A binder for this site on Vibrio dihydrofolate reductase had to solve two chemical problems at once. It had to cover leucine, proline and aromatic side chains, which favor nonpolar partners, while accommodating nearby lysines, arginines and asparagines, which are costly to separate from water.

Target sequence: MITIISAVDSKFAIGKGNKLPWNCPSDLKFFKRETLNKIIVMGANTWDSLSKYTRPLPDRINCVLSKSELVLPDGVMHFRSLEEVLNLAEANDVYIIGGAGVYRQFVDFCDRMILTHLDIEVVDADTFFPKFTPVSAKKITSGVDEASGIGYEIIEYKMK

Starting minibinder, 93 residues: SRERAIKRIIRRRRPKYYKRLRRALKEYAAENGGIDPEIYAMMMSLIDEAEEAFRRAVASGDDDIFSEADDKLWIFLWLLMNGNPEALRALAQ

Structure prediction before any mutation:
């Protein structure tokens, strides 16, 4: 099964300058708990954006999808094609965690999306989540993050 | 299932993770001109709490190895190392 997971602002922005343009501890906690013990797949830009002290993300099997040659730590998998990830997902629960290029590749192949909709608008965002057409939608939870004051709604979109 | 196999691999790797985290904080501080002493002490305390909760979960045969301390540790590591140190100070209060 393939799940796309992301946080987006009111205009579906996901980044600015290769970084998350917000601070939302509630979304960070949700991401942690949703992806624990899972296989996670990311593009090279997303891998490079993680601090060397936090990557590979612990308690997950980390995979990087890139056609380029990469030097990766032991235990981090490197896939060079979409097809390799599709084959992995036949027997495994796989989470696509970004960035925009990887989301664009998987939007037409994923079984579901879990999106955190943040009630903010990022000034001069440069990276956006792709357009998609879900079959149905279900709210998982909503709230206001106490530390940041950011309102959020987490929605599961079925794509098949 | 594959998910149970992944859980076993991760559970076996976790004891060394706490040692690596303590080392990572020291290395981060050295490369970034130090860490606020209160933040450093809080994060070291969270590592201790998370490790103790892990030991208790293993002793009890629990499948779920993470704790509230582990959740806080995850958030604080992200804010410190990938994000916003000012937000981290606010949360530490």
């Amino acid at each position: 099964m393939i799940t796309i997971i992301s946080a987006v602002d009111s205009k579906f922005a996901i980044g600015k300058g290769n970084k998350l343009p917000w601070n939302c501890p509630s979304d960070l906690k949700f991401f942690k708990r949703e992806t624990l013990n899972k296989i996670i797949v990311m593009g090279a830009n997303t891998w490079d954006s993680l601090s060397k002290y936090t990557r590979p993300l612990p308690d997950r099997i980390n995979c990087v999808l890139s056609k380029s040659e990469l030097v990766l730590p032991d235990g981090v998998m490197h896939f060079r094609s979409l097809e390799e990830v599709l084959n992995l997902a036949e027997a495994n629960d796989v989470y696509i965690i970004g960035g925009a290029g990887v989301y664009r590749q998987f939007v037409d192949f994923c079984d579901r999306m879990i999106l955190t909709h943040l009630d903010i608008e990022v000034v001069d965002a440069d990276t956006f989540f792709p357009k998609f057409t879900p079959v149905s939608a279900k709210k998982i939870t909503s709230g206001v993050d106490e530390a940041s004051g950011i309102g959020y709604e987490i929605i599961e979109y079925k794509m098949k | 299932s594959r998910e149970r196999a992944i859980k076993r691999i991760i559970r076996r790797r976790r004891p060394k993770y706490y040692k690596r985290l303590r080392r990572a904080l020291k290395e981060y501080a050295a490369e970034n001109g130090g860490i606020d002493p209160e933040i450093y002490a809080m994060m070291m305390s969270l590592i201790d709490e998370a490790e103790e909760a892990f030991r208790r979960a293993v002793a009890s045969g629990d499948d779920d190895i993470f704790s509230e301390a582990d959740d806080k540790l995850w958030i604080f590591l992200w804010l410190l190392m990938n994000g916003n140190p000012e937000a981290l100070r606010a949360l530490a209060q």

The binder's first helix ran past target N37, Y53 and D59, its third lay against target P25 to R33, and its fourth reached target A147. All structures were predicted, and every verdict on binding was computed from their interfaces rather than measured. Each trial mutated the best design so far, called the reference, and was compared with it.

Trial 1, W74→F + A90→K, ranked better and became the reference. The tryptophan had touched target L28, F31, K32, L57, P58 and R60 and hydrogen-bonded to the L28 backbone. Phenylalanine kept only F31 and K32, while binder position 90 had no stable contact before or after. The smaller ring may have fitted more easily, but the contacts alone did not explain the gain.

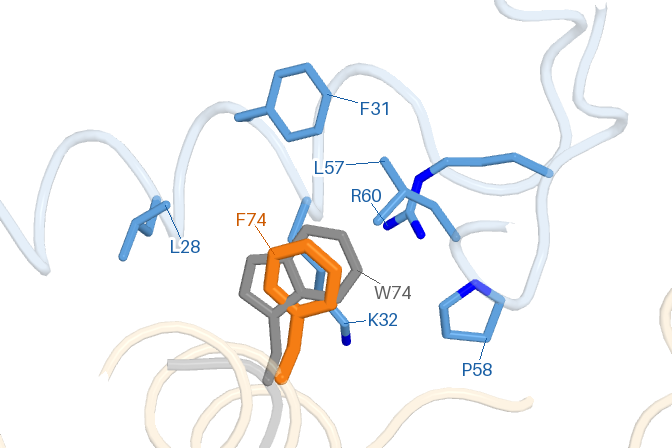
W74→F near target L28, F31 and K32, with the old side chain gray, the new one orange and target residues blue. The close-ups each come from a single predicted structure, whose polar contacts are dashed; the discussion ignores those that don't recur across predictions.

Trial 2, E31→L + F74→I, ranked far worse. No reliable complex was predicted. The mutations removed both a carboxylate that had bonded to target K52 and Y53 and the ring lying against target F31, and either loss could have been responsible.

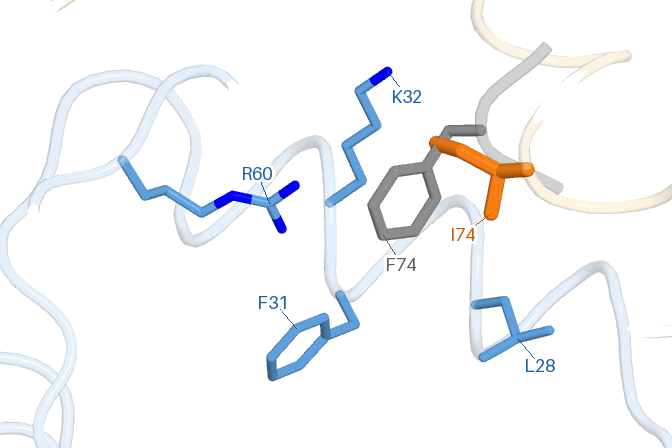
F74→I beside target L28, F31, K32 and R60.

In trial 3, R2→G + A24→V left the ranking about the same. Glycine gave up a hydrogen bond to the backbone of target A91, and valine rested on target Y53 as alanine had. The arginine appeared dispensable.

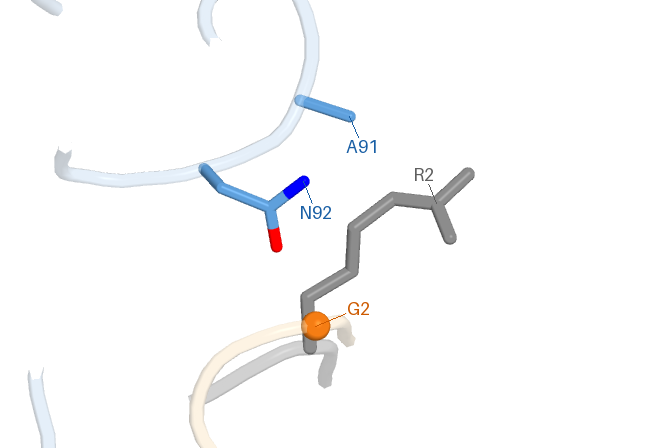
R2→G near target A91 and N92.

Trial 4, I75→V + M81→P, gave a far poorer predicted binder. The shorter valine kept target P25 but lost L28 and K29, and position 81 exchanged target Y53 and T54 for S51. Proline, lacking an amide hydrogen, may also have disturbed the third helix.

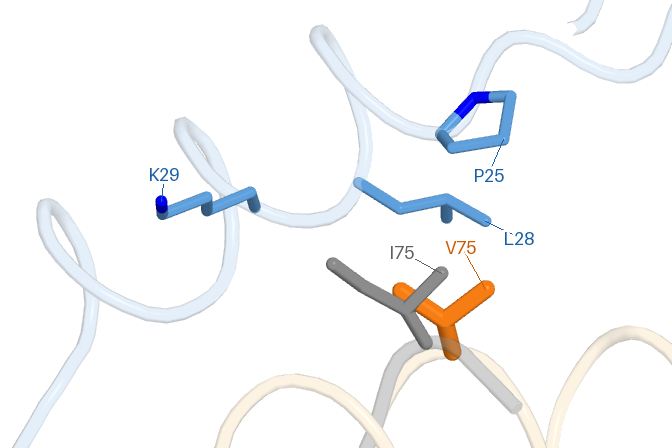
I75→V beside target P25, L28 and K29.

With R2→K + Y17→F, trial 5 ranked worse. Lysine still touched target A91 without the hydrogen bond, and phenylalanine stayed on target P58. Since trial 3 had tolerated losing that bond, the missing tyrosine hydroxyl was a plausible cause, though no contact showed why.

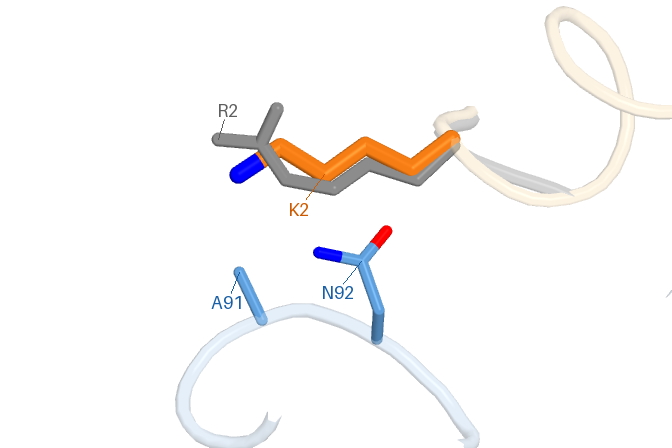
R2→K near target A91 and N92.

Trial 6, K7→R + D70→E, produced a poorer predicted binder. Arginine preserved the contact with target N37. Glutamate, however, lost the salt bridge to target K32 while staying near the negative target D59, so the longer acid may have kept a repulsion without the compensating attraction.

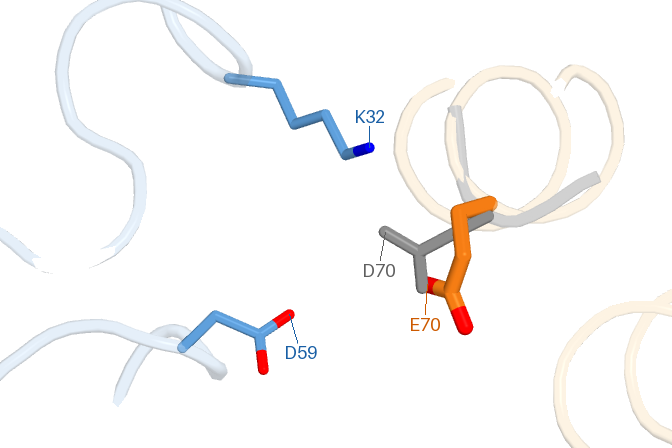
D70→E with target K32 and D59.

In trial 7, I75→Q + N84→S ranked worse. Glutamine hydrogen-bonded to the backbone of target P25, and serine to target N23. Yet position 75 again lost target L28 and K29, suggesting that new polar bonds did not repay the loss of isoleucine's packing.

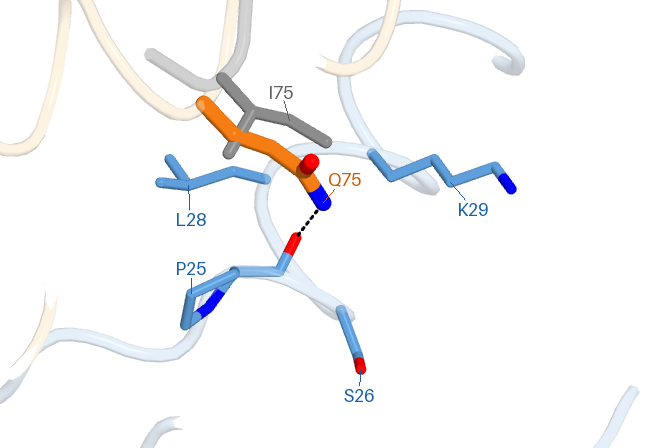
I75→Q beside target P25, L28 and K29.

Trial 8 combined S67→L + D71→E + L77→F + N84→I and ranked far worse. Glutamate kept the salt bridge to target R33 but lost that to K32, and binder F74 left target F31. The new leucine only grazed target L36, the isoleucine met target N23, and the new phenylalanine found no lasting partner. No single mutation could be blamed.

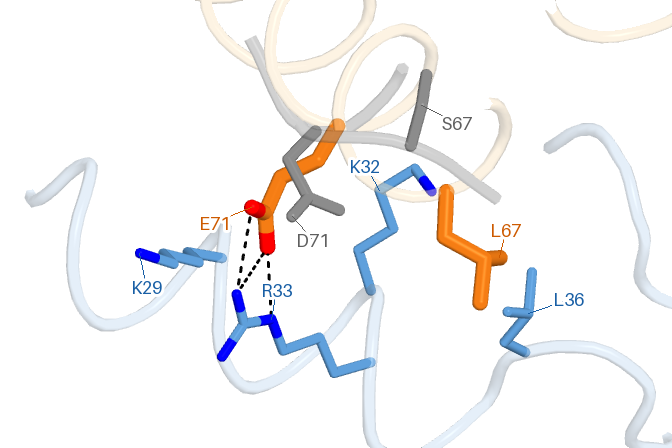
D71→E + S67→L near target K29, K32, R33 and L36.

Y28→F + E68→P made trial 9 a poorer predicted binder. The ring still lay on target Y53, while position 68 lost a marginal contact with target R33. Binder D71 also stopped packing against target K29, possibly because proline strained the helix carrying it.

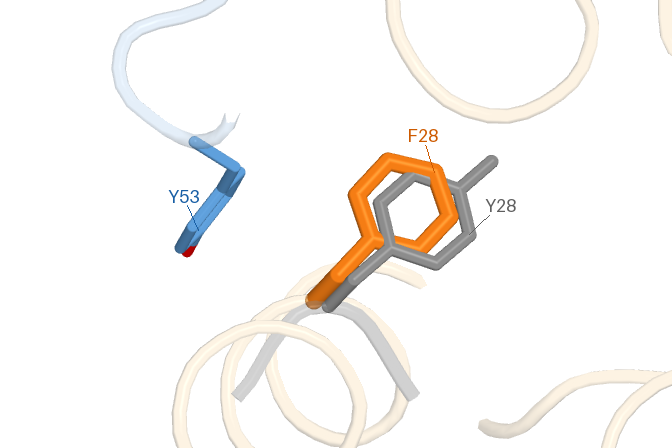
Y28→F beside target Y53.

Trial 10, I9→Y + R20→W, ranked about level with the reference. Tryptophan reached target Y53 where arginine had lacked a stable partner, and tyrosine lost a faint contact with target I61. The added aromatic surface brought no net benefit.

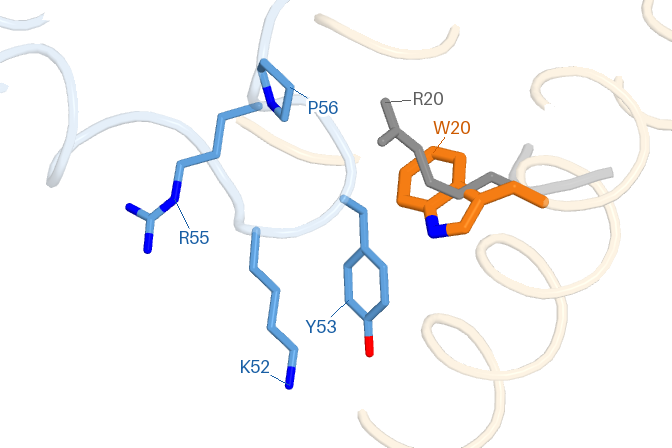
R20→W near target K52, Y53, R55 and P56.

Trial 11, Y17→R + E31→G + D70→P + L91→N, ranked far worse. The binder could not be placed with confidence. The old side chains had supplied salt bridges to target K52 and K32 and packing against target P58, P25 and A147. Glycine and proline probably weakened the helices as well.

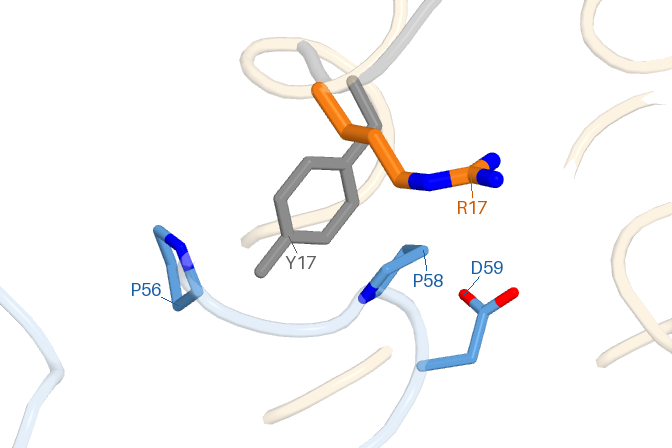
Y17→R near target P56, P58 and D59.

In trial 12, E31→D + F74→L yielded a far poorer predicted binder. Aspartate retained the hydrogen bond to target Y53 but not the salt bridge to K52. Leucine touched target L28 in place of F31, and binder I75, W78 and L79 all lost contacts, suggesting a less well seated third helix.

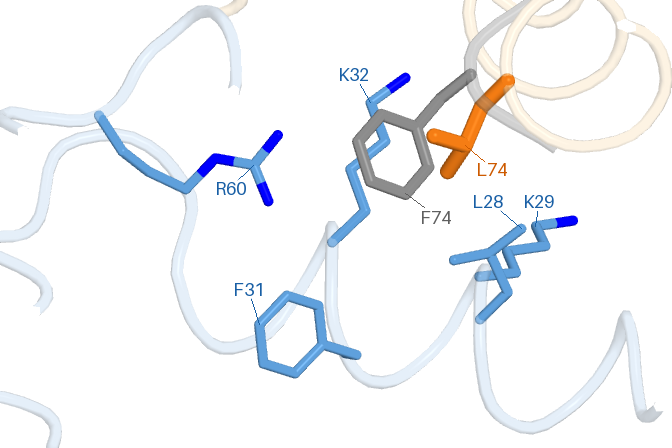
F74→L beside target L28, F31 and K32.

The ranking hardly moved in trial 13 is a verdict that covered A24→N + E31→N together.

Position 31 again lost target K52 while keeping its bond to Y53, and binder N24 added a hydrogen bond to that tyrosine's backbone. Unless this new bond masked a loss, the salt bridge mattered little, which pointed to the leucine as the main fault in trial 12.

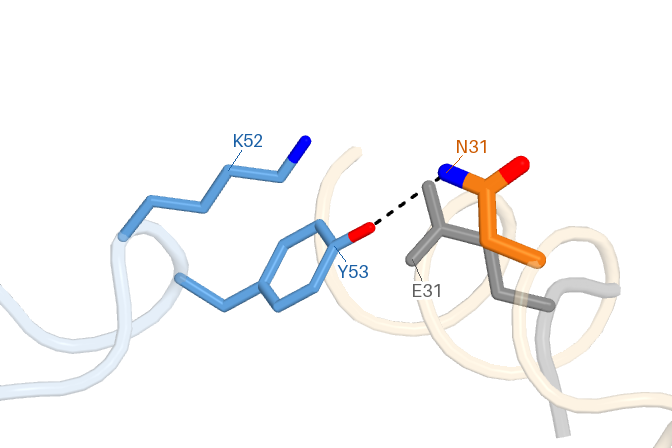
E31→N with target K52 and Y53.

Trial 14, K7→R + F74→H, ranked far worse. Arginine remained on target N37, while histidine kept target K32 but lost F31. A smaller, more polar ring probably suited this nonpolar patch badly, although the arginine, shared with trial 6, could have contributed.

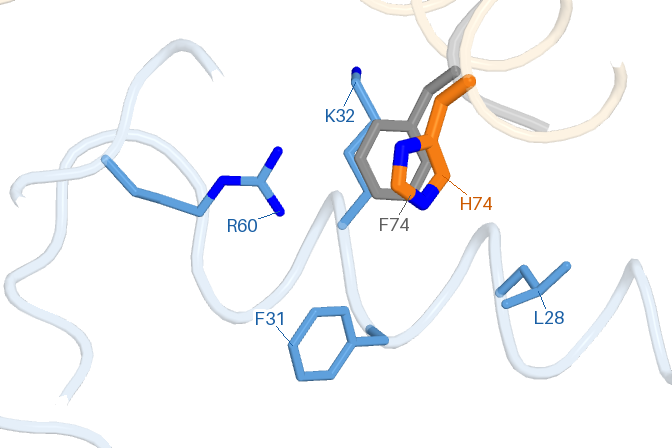
F74→H beside target L28, F31, K32 and R60.

Trial 15, I10→V + A24→N + S67→N + A87→L, gave a better predicted binder, and all four mutations entered the reference. Alanine 87 had only brushed target N23, whereas leucine packed against target N23, P25, A147 and S148. Binder N24 bonded to the backbone of target Y53, binder N67 gained a backbone hydrogen bond with target K32, and valine retained target N37, D59 and R60. The wider packing at 87 was a plausible explanation, but it was not tested alone.

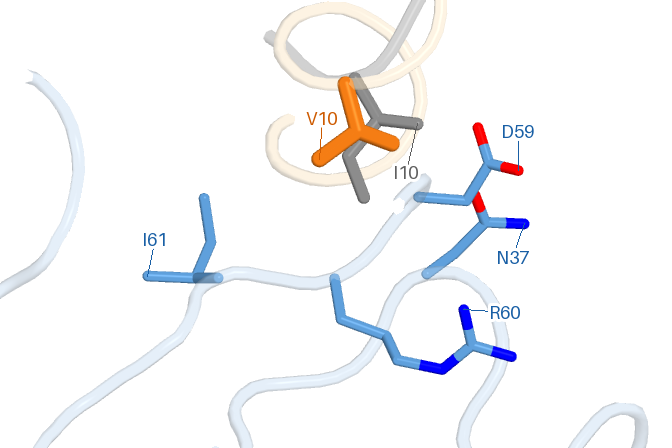
I10→V near target N37, D59 and R60.

With F74→Y + L91→F, trial 16 ranked about the same. Tyrosine kept target K32 and traded F31 for L28, while position 91 kept target P25 but lost A147. A six-membered aromatic ring at 74 thus seemed more important than contact with target F31 itself.

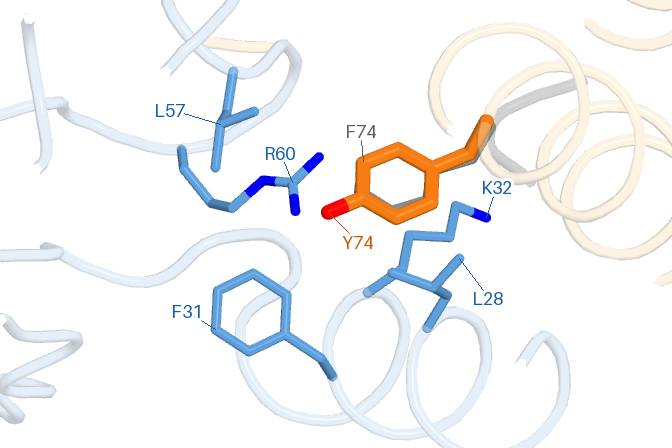
F74→Y beside target L28, F31 and K32.

Trial 17, L79→V + N84→D, ranked better and was carried forward. Valine stayed against target N23, aspartate replaced packing on that residue with a hydrogen bond, and binder N82 switched its hydrogen bond from target S51 to N23. An asparagine can both donate and accept hydrogen bonds, so these partners may have satisfied it better. Such a bond from position 84 had not rescued trial 7, however.

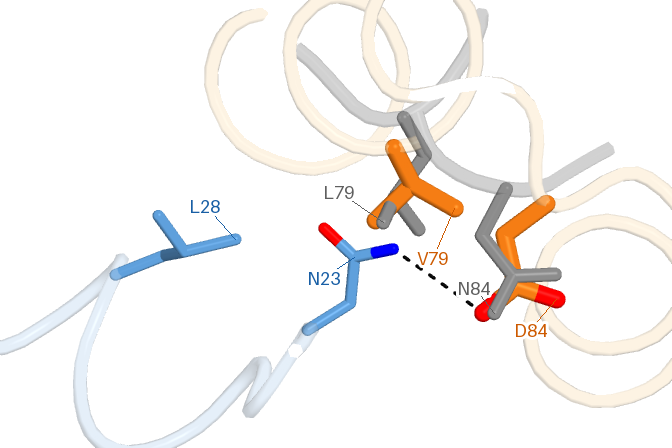
L79→V + N84→D near target N23 and L28.

In trial 18, R20→K + N24→Q + D71→G + L87→F ranked far worse. Glycine gave up the salt bridges to target K32 and R33, and positions 20 and 24 lost hydrogen bonds to the backbones of target R55 and Y53. Phenylalanine kept all of leucine's partners, so lost polar contacts or a more flexible helix were likelier causes.

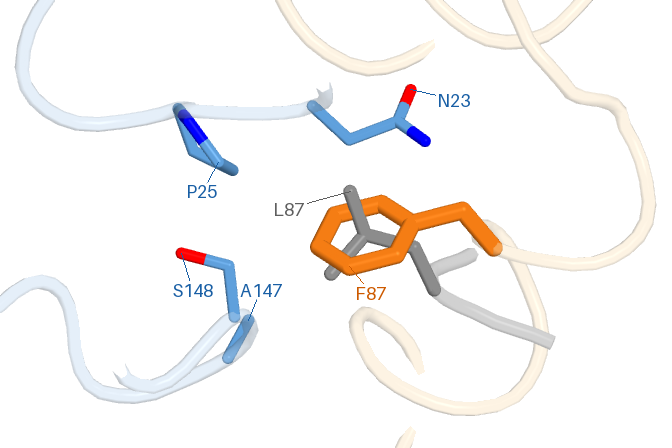
L87→F beside target N23, P25, A147 and S148.

The best design was that of trial 17, which ranked far better than the start and had a confidently predicted interface. It carried I10→V + A24→N + S67→N + W74→F + L79→V + N84→D + A87→L + A90→K.

Final sequence: SRERAIKRIVRRRRPKYYKRLRRNLKEYAAENGGIDPEIYAMMMSLIDEAEEAFRRAVASGDDDIFNEADDKLFIFLWVLMNGDPELLRKLAQ

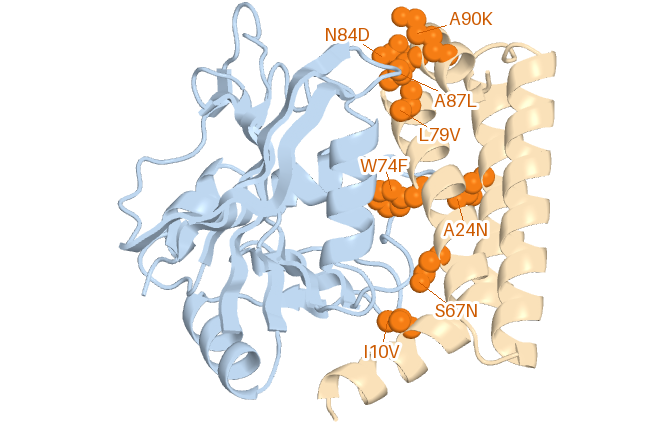
The final complex, with the target pale blue, the binder pale orange and side chains that differ from the start as orange spheres.

The predictions favored a nonpolar center on the binder's third helix, with phenylalanine or tyrosine at 74 and isoleucine at 75 covering the target surface from P25 to K32. Beside it they favored aspartates at 70 and 71, facing target K32 and R33. At the edges, the better designs placed leucine 87 against target P25 and A147, asparagine 24 by the backbone of target Y53, and hydrogen-bonding side chains at 82 and 84 around target N23.

Designs ranked worse when they carried an aliphatic residue or histidine at 74, a smaller or polar residue at 75, longer or missing acids at 70 and 71, or proline in the third helix. Because mutations always came in groups, each of these preferences remained an inference.